# Substitutions in an antibody Fv designed against a 7TM-DISM protein

The target is a 7TM-DISM receptor extracellular domain-containing protein from Gammaproteobacteria.

Target sequence: MPLLISLLLLMLSLGTQAEEIPDNEVLTLDDPIPGSLYLEFTDADDLLPKIGDFKIISSLFMSNQLGERWATMTILNQSSSQRLLDRKYIVALFADGEKRHPVDIEHTFYGKEQITLIINFGKSKFPILRTEVRN

Starting Fv, numbered sequentially along each chain: VH: QVQLVQSGAEVKKPGSSVKVSCKASGGTFLISRISWVRQAPGQGLEYLGWILPVLDETKYNEKFKGRVTITADKSTSTAYMELSSLRSEDTAVYYCARLRDTYSERKDRDYWGQGTMVTVSS VL: DVVMTQSPLSLPVTLGQPASISCRSSQSLLYVYGNNDLYWFQQRPGQSPRRLIYKASKRASGVPDRFSGSGSGTDFTLKISRVEAEDVGVYYCMQYVRQIATFGQGTKLEIK

Backbone model:
């Protein structure tokens, strides 16, 4: 009986244990970088007019001791219709010249909606300089 | 470790204000959208609004706009909800919660405070 | 405002039997890519709420597979395939349109 009770308590403890964030995974704000740039891209199939649906209002860069690079991004859907923001529409420029998409992001914006998102750009020993929107 | 611990129960007179605290433990406070939800005795859940501490960005349910103020103290990892011009119908349990974070790879999990009973009586 | 309407408001169920709770939204919760902005919460007696279902049909972490959500647009259903004693409580649907939630009135599930 004591062993079974101990095993049950262990299983309950494991099942109810809150997630812990190690100190080296804790995000901290990077030194301020000037606001975001809005860029509009036109492609060869532009028979249907493409207007920049998404606009970056601001970006705030964050990192941790593991070298993870994150941004808090305030993004506006300029369309009156719903739009899906996925990783292909967001690009970060790093201090070494590398451009990356977010690791994983998918968010639906209602028409004219402004949403602040926390976006992971992966590990790098170089900081993010700016973020851009590709339309 | 993410936990939300709220301040203790309060008894208030009509016309006064109450300020409920919600202390987050763990290193995610800055990027956690903290929501406030209340529940009158024997009744359902009612949403008040949220704060994103890293930007001090707030959004309020229009029903409470003008009476509710949500703030954050980043140095103590504590969110606050203040409700002014209290009435008897504001008697409720007030919860803080992190309902969903699209940031976290630590599962799509919600976290709730234990609730703070606020009683408004003469 | 988006109004969420639940039915029934009281649901007595025999242990081991299925239970079904309906939720209707005053506007469509369907995103253009097929996801629905609909959530289900459970509140056991004396406890804080917890999320059961997100995106109308996806179980949250740690939620038993006897819970399932379905529906699209304006009409949604939470089902419990076999009610257990621990399922007693109040169930809420919630929407999060434009980052302000509204809840249904709640459905009190009781063992009869």
């Amino acid at each position: 009986m004591p062993l079974l009770i101990s095993l049950l308590l262990l299983m309950l403890s494991l099942g109810t244990q809150a997630e812990e964030i190690p100190d080296n995974e804790v995000l901290t704000l990077d030194d301020p970088i000037p606001g975001s740039l809005y860029l509009e891209f036109t492609d060869a199939d532009d028979l249907l007019p493409k207007i920049g649906d998404f606009k970056i209002i601001s970006s705030l860069f964050m990192s941790n001791q593991l070298g993870e690079r994150w941004a808090t991004m305030t993004i506006l859907n300029q369309s009156s219709s719903q739009r899906l923001l996925d990783r292909k529409y967001i690009v970060a420029l790093f201090a070494d010249g590398e451009k990356r998409h977010p690791v994983d992001i998918e968010h639906t914006f209602y028409g004219k909606e402004q949403i602040t998102l926390i976006i992971n750009f992966g590990k790098s020993k170089f900081p993010i300089l700016r973020t851009e929107v590709r339309n | 470790q993410v936990q939300l611990v709220q301040s203790g129960a309060e008894v208030k007179k009509p016309g006064s204000s109450v300020k409920v605290s919600c202390k987050a433990s763990g290193g995610t406070f800055l990027i956690s959208r903290i929501s406030w939800v209340r529940q009158a005795p024997g009744q359902g859940l009612e949403y008040l609004g949220w704060i994103l501490p890293v930007l001090d960005e707030t959004k309020y349910n229009e029903k409470f706009k003008g009476r509710v103020t949500i703030t954050a103290d980043k140095s103590t990892s504590t969110a606050y909800m203040e409700l002014s011009s209290l009435r008897s119908e504001d008697t409720a349990v007030y919860y803080c919660a992190r309902l969903r974070d699209t940031y976290s790879e630590r599962k799509d999990r919600d976290y709730w405070g234990q609730g703070t009973m606020v009683t408004v009586s003469s | 405002d988006v109004v969420m309407t639940q039915s029934p408001l009281s649901l007595p169920v025999t242990l081991g039997q299925p239970a079904s709770i309906s939720c209707r939204s005053s506007q469509s919760l369907l995103y253009v890519y097929g996801n629905n902005d609909l959530y289900w919460f459970q509140q056991r007696p004396g406890q804080s709420p917890r999320r059961l279902i997100y995106k109308a049909s996806k179980r949250a972490s740690g939620v038993p597979d006897r819970f399932s959500g379905s529906g699209s647009g304006t009409d949604f259903t939470l089902k419990i395939s076999r009610v257990e004693a621990e399922d007693v409580g109040v169930y809420y649907c919630m929407q999060y349109v434009r980052q302000i939630a509204t809840f249904g009135q709640g459905t009190k599930l009781e063992i009869k």

Nothing here has been assayed; all structures and effects on binding are model predictions.

## 1. VH Ile31→Arg

Introducing VH Ile31→Arg gives a large decline in predicted binding. In CDR-H1, Ile31 packs against target Met62 and Ile118, whereas the arginine variant cannot be placed with confidence. This hydrophobic patch probably accommodates a long, charged side chain poorly. The starting Fv remains the working design.

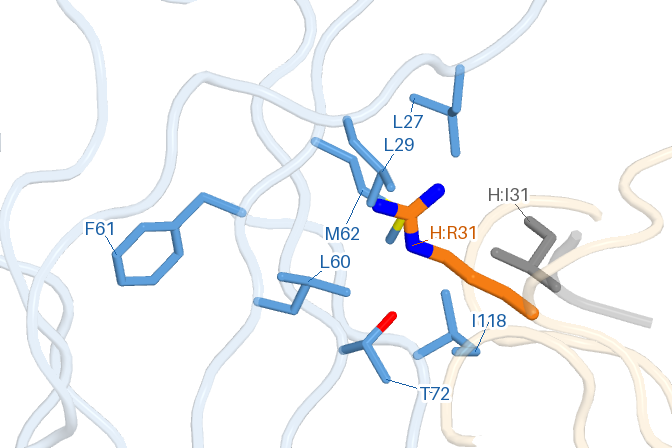
VH Ile31→Arg overlaid on the earlier pose, with the old side chain gray, the new one orange and target residues, including Met62 and Ile118, blue. Throughout, dashed lines are the polar contacts of just the one model drawn; the text follows the consensus of the predictions, so the two can differ.

## 2. VL Asp37→Tyr

Modelled binding with VL Asp37→Tyr worsens sharply. Asp37 in CDR-L1 only grazes target Tyr110, yet the variant has no reliable pose. Crowding by the ring is possible, though so slight a contact does not explain the loss. Asp37 stays.

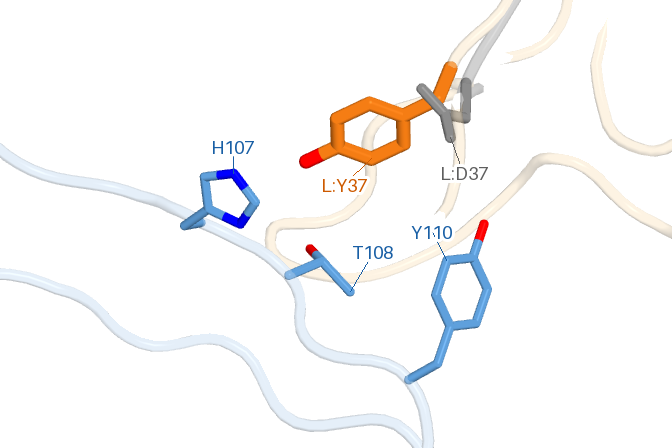
VL Asp37→Tyr overlaid on the earlier pose, with target His107, Thr108 and Tyr110.

## 3. VL Gln99→Lys

The VL Gln99→Lys variant's predicted affinity for the target decreases greatly. Gln99 in CDR-L3 hydrogen-bonds to the backbone of target Gln114 and rests against Ile115. With lysine, the docking becomes uncertain, perhaps because a charged amine cannot replace the neutral amide. The substitution is dropped.

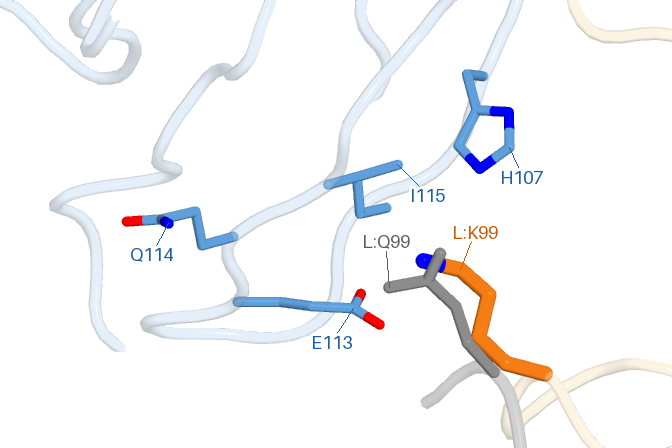
VL Gln99→Lys with target Glu113, Gln114 and Ile115.

## 4. VL Gln99→Ala

Introducing VL Gln99→Ala produces a steep decline in computed binding. Again no dependable pose emerges, and alanine has no side-chain group to bond with target Gln114. Losses with both a long and a short replacement suggest that glutamine's reach and amide matter together, and it is retained.

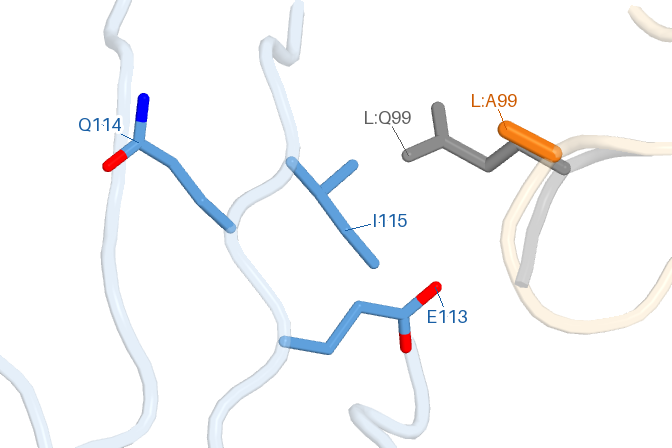
VL Gln99→Ala overlaid on the earlier pose, with target Glu113, Gln114 and Ile115.

## 5. VH Glu57→Gln

Predicted binding with VH Glu57→Gln worsens greatly. Glu57 in CDR-H2 hydrogen-bonds to target Thr116, while the variant's placement is unresolved. Glutamine is nearly the same size, so the charged carboxylate, a stronger hydrogen-bond acceptor, appears to be the important feature. Glu57 stays.

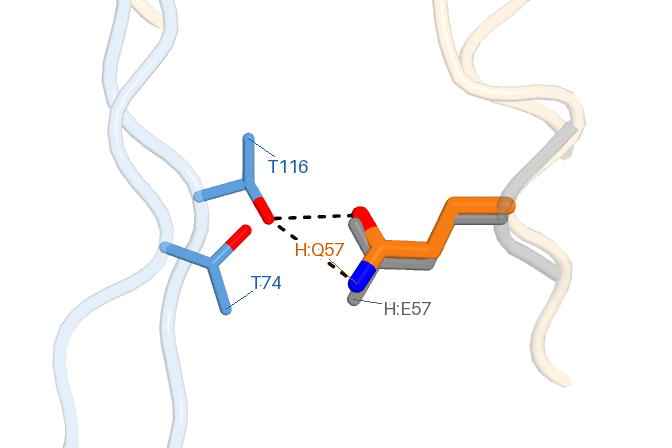
VH Glu57→Gln with target Thr74 and Thr116.

## 6. VL Asp37→Ser

The VL Asp37→Ser variant's modelled affinity decreases sharply. Like tyrosine, the small serine leaves the complex poorly defined, so bulk alone cannot account for both results. Aspartate, which is kept, may support the loop or its approach to target Tyr110 in a way the light contact does not reveal.

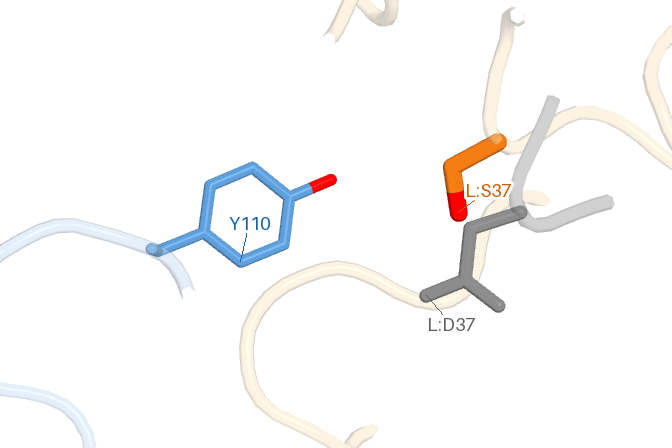
VL Asp37→Ser with target Tyr110.

## 7. VH Glu57→His

Introducing VH Glu57→His brings a large decline in expected binding. No trustworthy pose shows whether the bond to target Thr116 survives. Histidine and glutamine can both form hydrogen bonds but lack a negative charge, which strengthens the case for a carboxylate. The working design is unchanged.

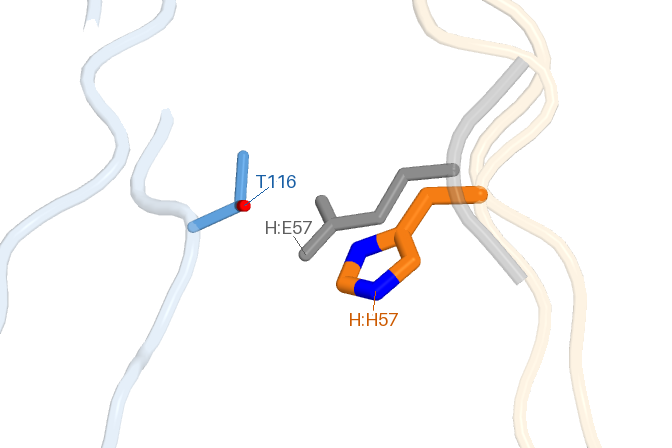
VH Glu57→His with target Thr116.

## 8. VH Glu105→Gly

Computed binding with VH Glu105→Gly improves. Glu105 in CDR-H3 has no persistent target contact, and glycine only brushes target Asp104, but neighbouring VH Ser104 gains a hydrogen bond to that residue's backbone. Glycine may let the loop settle closer, and it also removes a negative charge near an acidic residue. The substitution enters the working design.

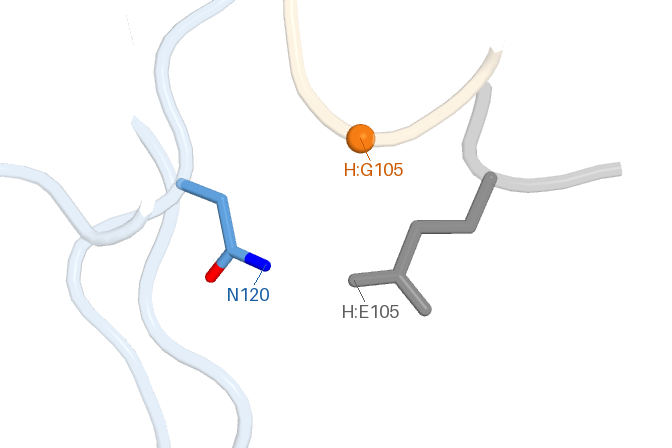
VH Glu105→Gly with target Asn120.

## 9. VH Tyr111→Trp

The VH Tyr111→Trp variant's predicted affinity is roughly maintained. Tyr111 in CDR-H3 scarcely reaches target Glu19, whereas the larger indole lies against Gln17, Ala18 and Glu19. VH Ser104 also gains a main-chain hydrogen bond with target Ile118. Covering this largely polar stretch may be worth little, and tyrosine stays.

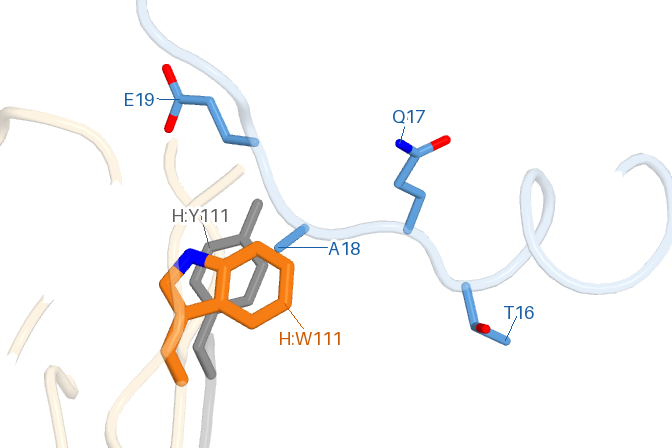
VH Tyr111→Trp with target Thr16, Gln17, Ala18 and Glu19.

## 10. VH Thr28→Asn

Introducing VH Thr28→Asn gives no appreciable shift in modelled binding. This CDR-H1 position trades contact with target Ile21 for packing against Val26 and Leu27 and a hydrogen bond to the Leu27 backbone. Meanwhile, VH Gln1 and VH Ser104 lose their bonds to target Glu19 and Asp104, respectively. Gains and losses plausibly cancel, and the variant is not adopted.

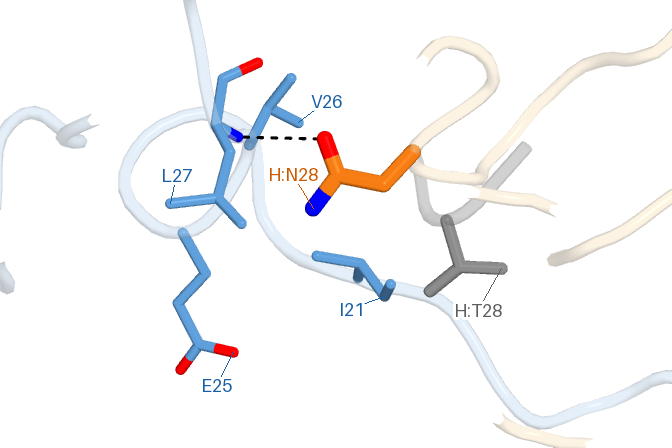
VH Thr28→Asn with target Ile21, Val26 and Leu27.

## 11. VH Ile31→Met/VL Leu30→Ile

Predicted binding with VH Ile31→Met/VL Leu30→Ile worsens greatly. Methionine keeps the contacts with target Met62 and Ile118 and adds Leu27, while either residue at VL position 30, in CDR-L1, just skims target Gln82. VH Ser104 gains a main-chain bond with target Ile118, but VH Gln1 loses its bond with target Glu19 and VH Val54 its packing against target Thr72. The decline cannot be assigned to either substitution, and both are dropped.

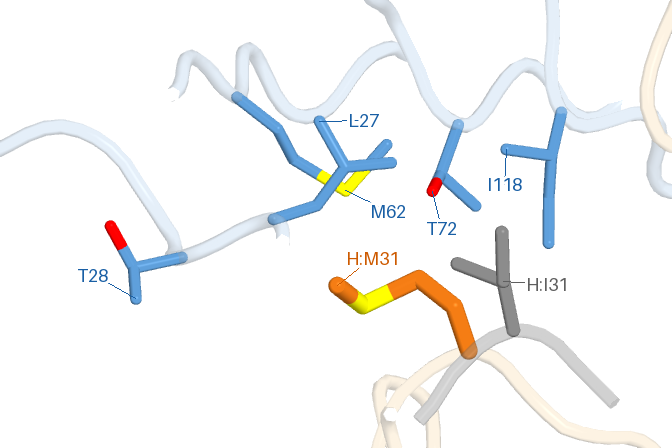
VH Ile31→Met with target Leu27, Met62, Thr72 and Ile118.

## 12. VL Tyr31→Leu

The VL Tyr31→Leu variant's computed affinity increases. Both side chains at this CDR-L1 position pack against target Thr108 and Tyr110. The new contacts arise elsewhere, as the VL Leu30 backbone hydrogen-bonds to target Gln82 and VH Ser104 forms a main-chain bond with target Ile118. The smaller leucine may preserve the packing while letting the loop approach more closely. It joins the working design.

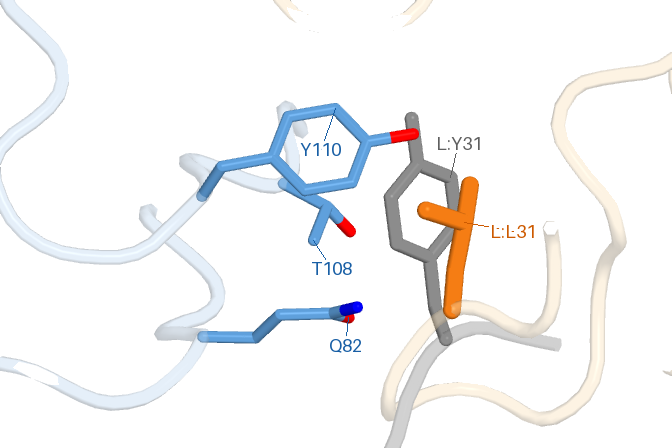
VL Tyr31→Leu with target Gln82, Thr108 and Tyr110.

## 13. VH Leu52→Gly

Introducing VH Leu52→Gly leads to a decline in predicted binding. Leu52 in CDR-H2 sits against target Thr116, and glycine makes no lasting contact. VH Val54 also parts from target Leu29 and VH Leu55 from target Thr116, although VH Thr102 picks up target Leu117. Leucine probably braces its loop as well as covering the target, and it is retained.

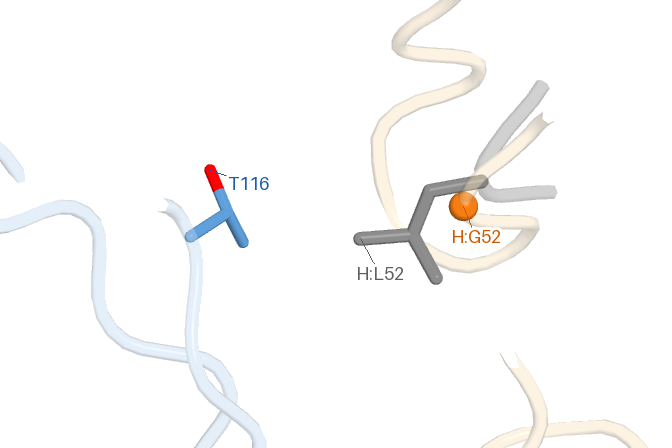
VH Leu52→Gly with target Thr116.

## 14. VH Ile31→Met/VH Arg109→Val

Modelled binding with VH Ile31→Met/VH Arg109→Val worsens. Methionine again adds target Leu27 to its contacts, and valine gives up a glancing CDR-H3 contact with target Glu19. VH Val54 loses target Leu29, and VH Ser104 loses hydrogen bonds to the backbone of target Ile118 and Asn120. Methionine features in both paired declines, suggesting that branched isoleucine fits better, though it is not tested alone. Neither substitution is carried forward.

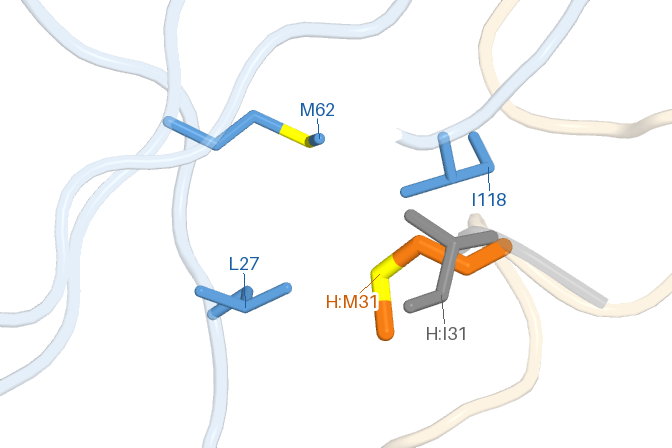
VH Ile31→Met with target Leu27, Met62 and Ile118.

## 15. VH Thr28→Asn/VL Tyr33→Asn

The VH Thr28→Asn/VL Tyr33→Asn variant's expected affinity increases. VH Asn28 replaces packing against target Ile21 with faint contacts to Ile21, Val26 and Leu27. In CDR-L1, VL Asn33 keeps tyrosine's contact with target Leu84 and adds a hydrogen bond to target Glu106, whose carboxylate suits an amide donor. That bond is a plausible contributor, since VH Thr28→Asn alone is neutral on an earlier background, but VL Tyr33→Asn is not isolated. Both enter the working design.

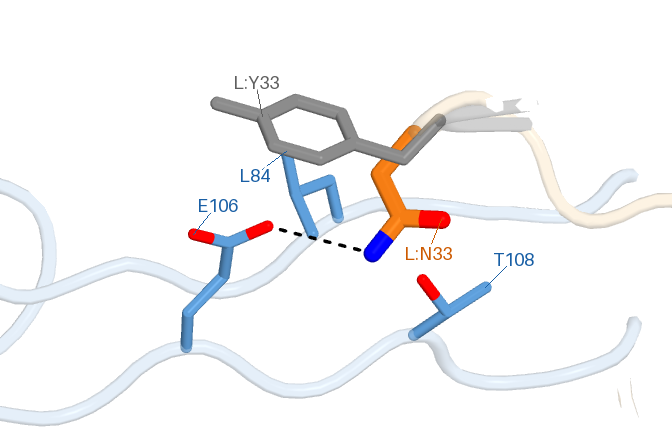
VL Tyr33→Asn with target Leu84, Glu106 and Thr108.

## 16. VH Ser104→His

Introducing VH Ser104→His yields essentially no shift in computed binding. This CDR-H3 serine now only skirts target Asp104, Ile105 and Glu106, while the histidine ring packs against target Trp70. VH Tyr103 gains contact with target Leu27, but VL Gln99 loses its bond to target Gln114, possibly offsetting the added packing. Serine stays.

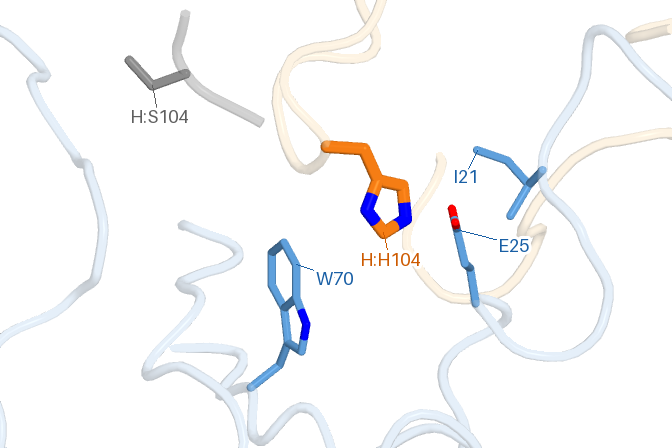
VH Ser104→His, with the old binder overlaid on the new pose, beside target Ile21, Glu25 and Trp70.

## 17. VH Arg109→Val

Predicted binding with VH Arg109→Val holds about level. Neither residue contacts the target consistently, which probably explains the tolerance. This points further toward methionine as the liability in trial 14, although the backgrounds differ. Arginine is kept.

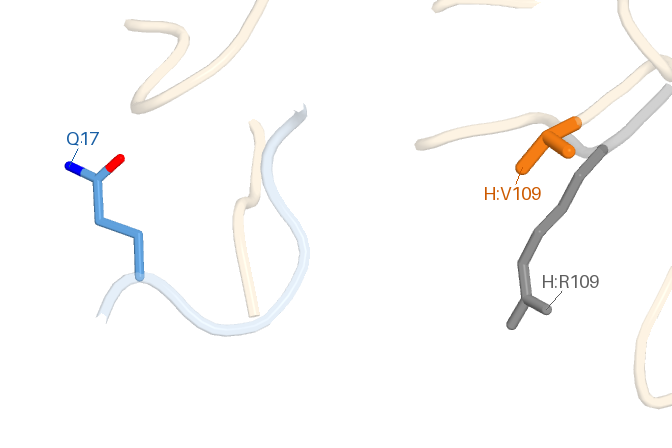
VH Arg109→Val with target Gln17.

## The resulting design

The best design comes from trial 15 and carries VH Thr28→Asn/VH Glu105→Gly/VL Tyr31→Leu/VL Tyr33→Asn. Its predicted binding is far better than that of the starting Fv, and its interface is modelled with confidence.

Final Fv: VH: QVQLVQSGAEVKKPGSSVKVSCKASGGNFLISRISWVRQAPGQGLEYLGWILPVLDETKYNEKFKGRVTITADKSTSTAYMELSSLRSEDTAVYYCARLRDTYSGRKDRDYWGQGTMVTVSS VL: DVVMTQSPLSLPVTLGQPASISCRSSQSLLLVNGNNDLYWFQQRPGQSPRRLIYKASKRASGVPDRFSGSGSGTDFTLKISRVEAEDVGVYYCMQYVRQIATFGQGTKLEIK

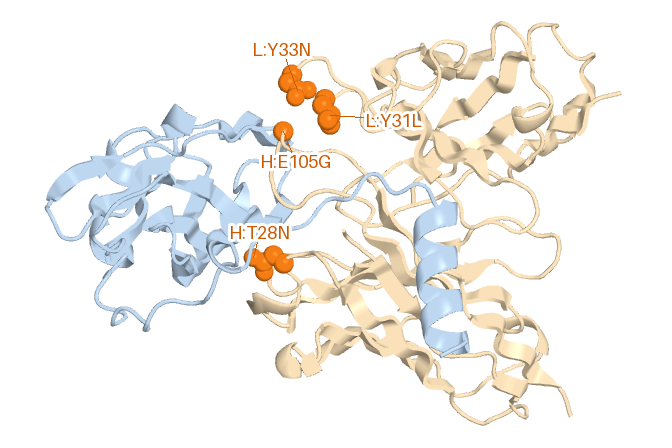
The whole final complex, with the target pale blue, the binder pale orange and side chains that differ from the start as orange spheres.

## What the target wants from a binder

In VH, the predictions favor branched hydrophobic side chains: Ile31 against target Leu27, Met62 and Ile118, and the CDR-H2 group of Leu52, Val54 and Leu55 across target Leu29, Leu60, Thr72 and Thr116. Target Thr116 also anchors hydrogen bonds from VH Arg33 and VH Glu57, where a carboxylate is preferred.

In VL, they favor Gln99 for its bond to the target Gln114 backbone, and Asp37, which hydrogen-bonds to target Tyr110 in the final model. They also favor smaller residues at some loop positions: VL Leu31 against target Thr108 and Tyr110, a flexible VH Gly105, and VL Asn33 beside target Glu106, tested only together with VH Asn28.

The predictions disfavor arginine, and probably methionine, at VH position 31, removing the VH Leu52 side chain, and replacing VH Glu57, VL Asp37 or VL Gln99. Larger side chains at VH positions 104 and 111 add contact without improving predicted binding.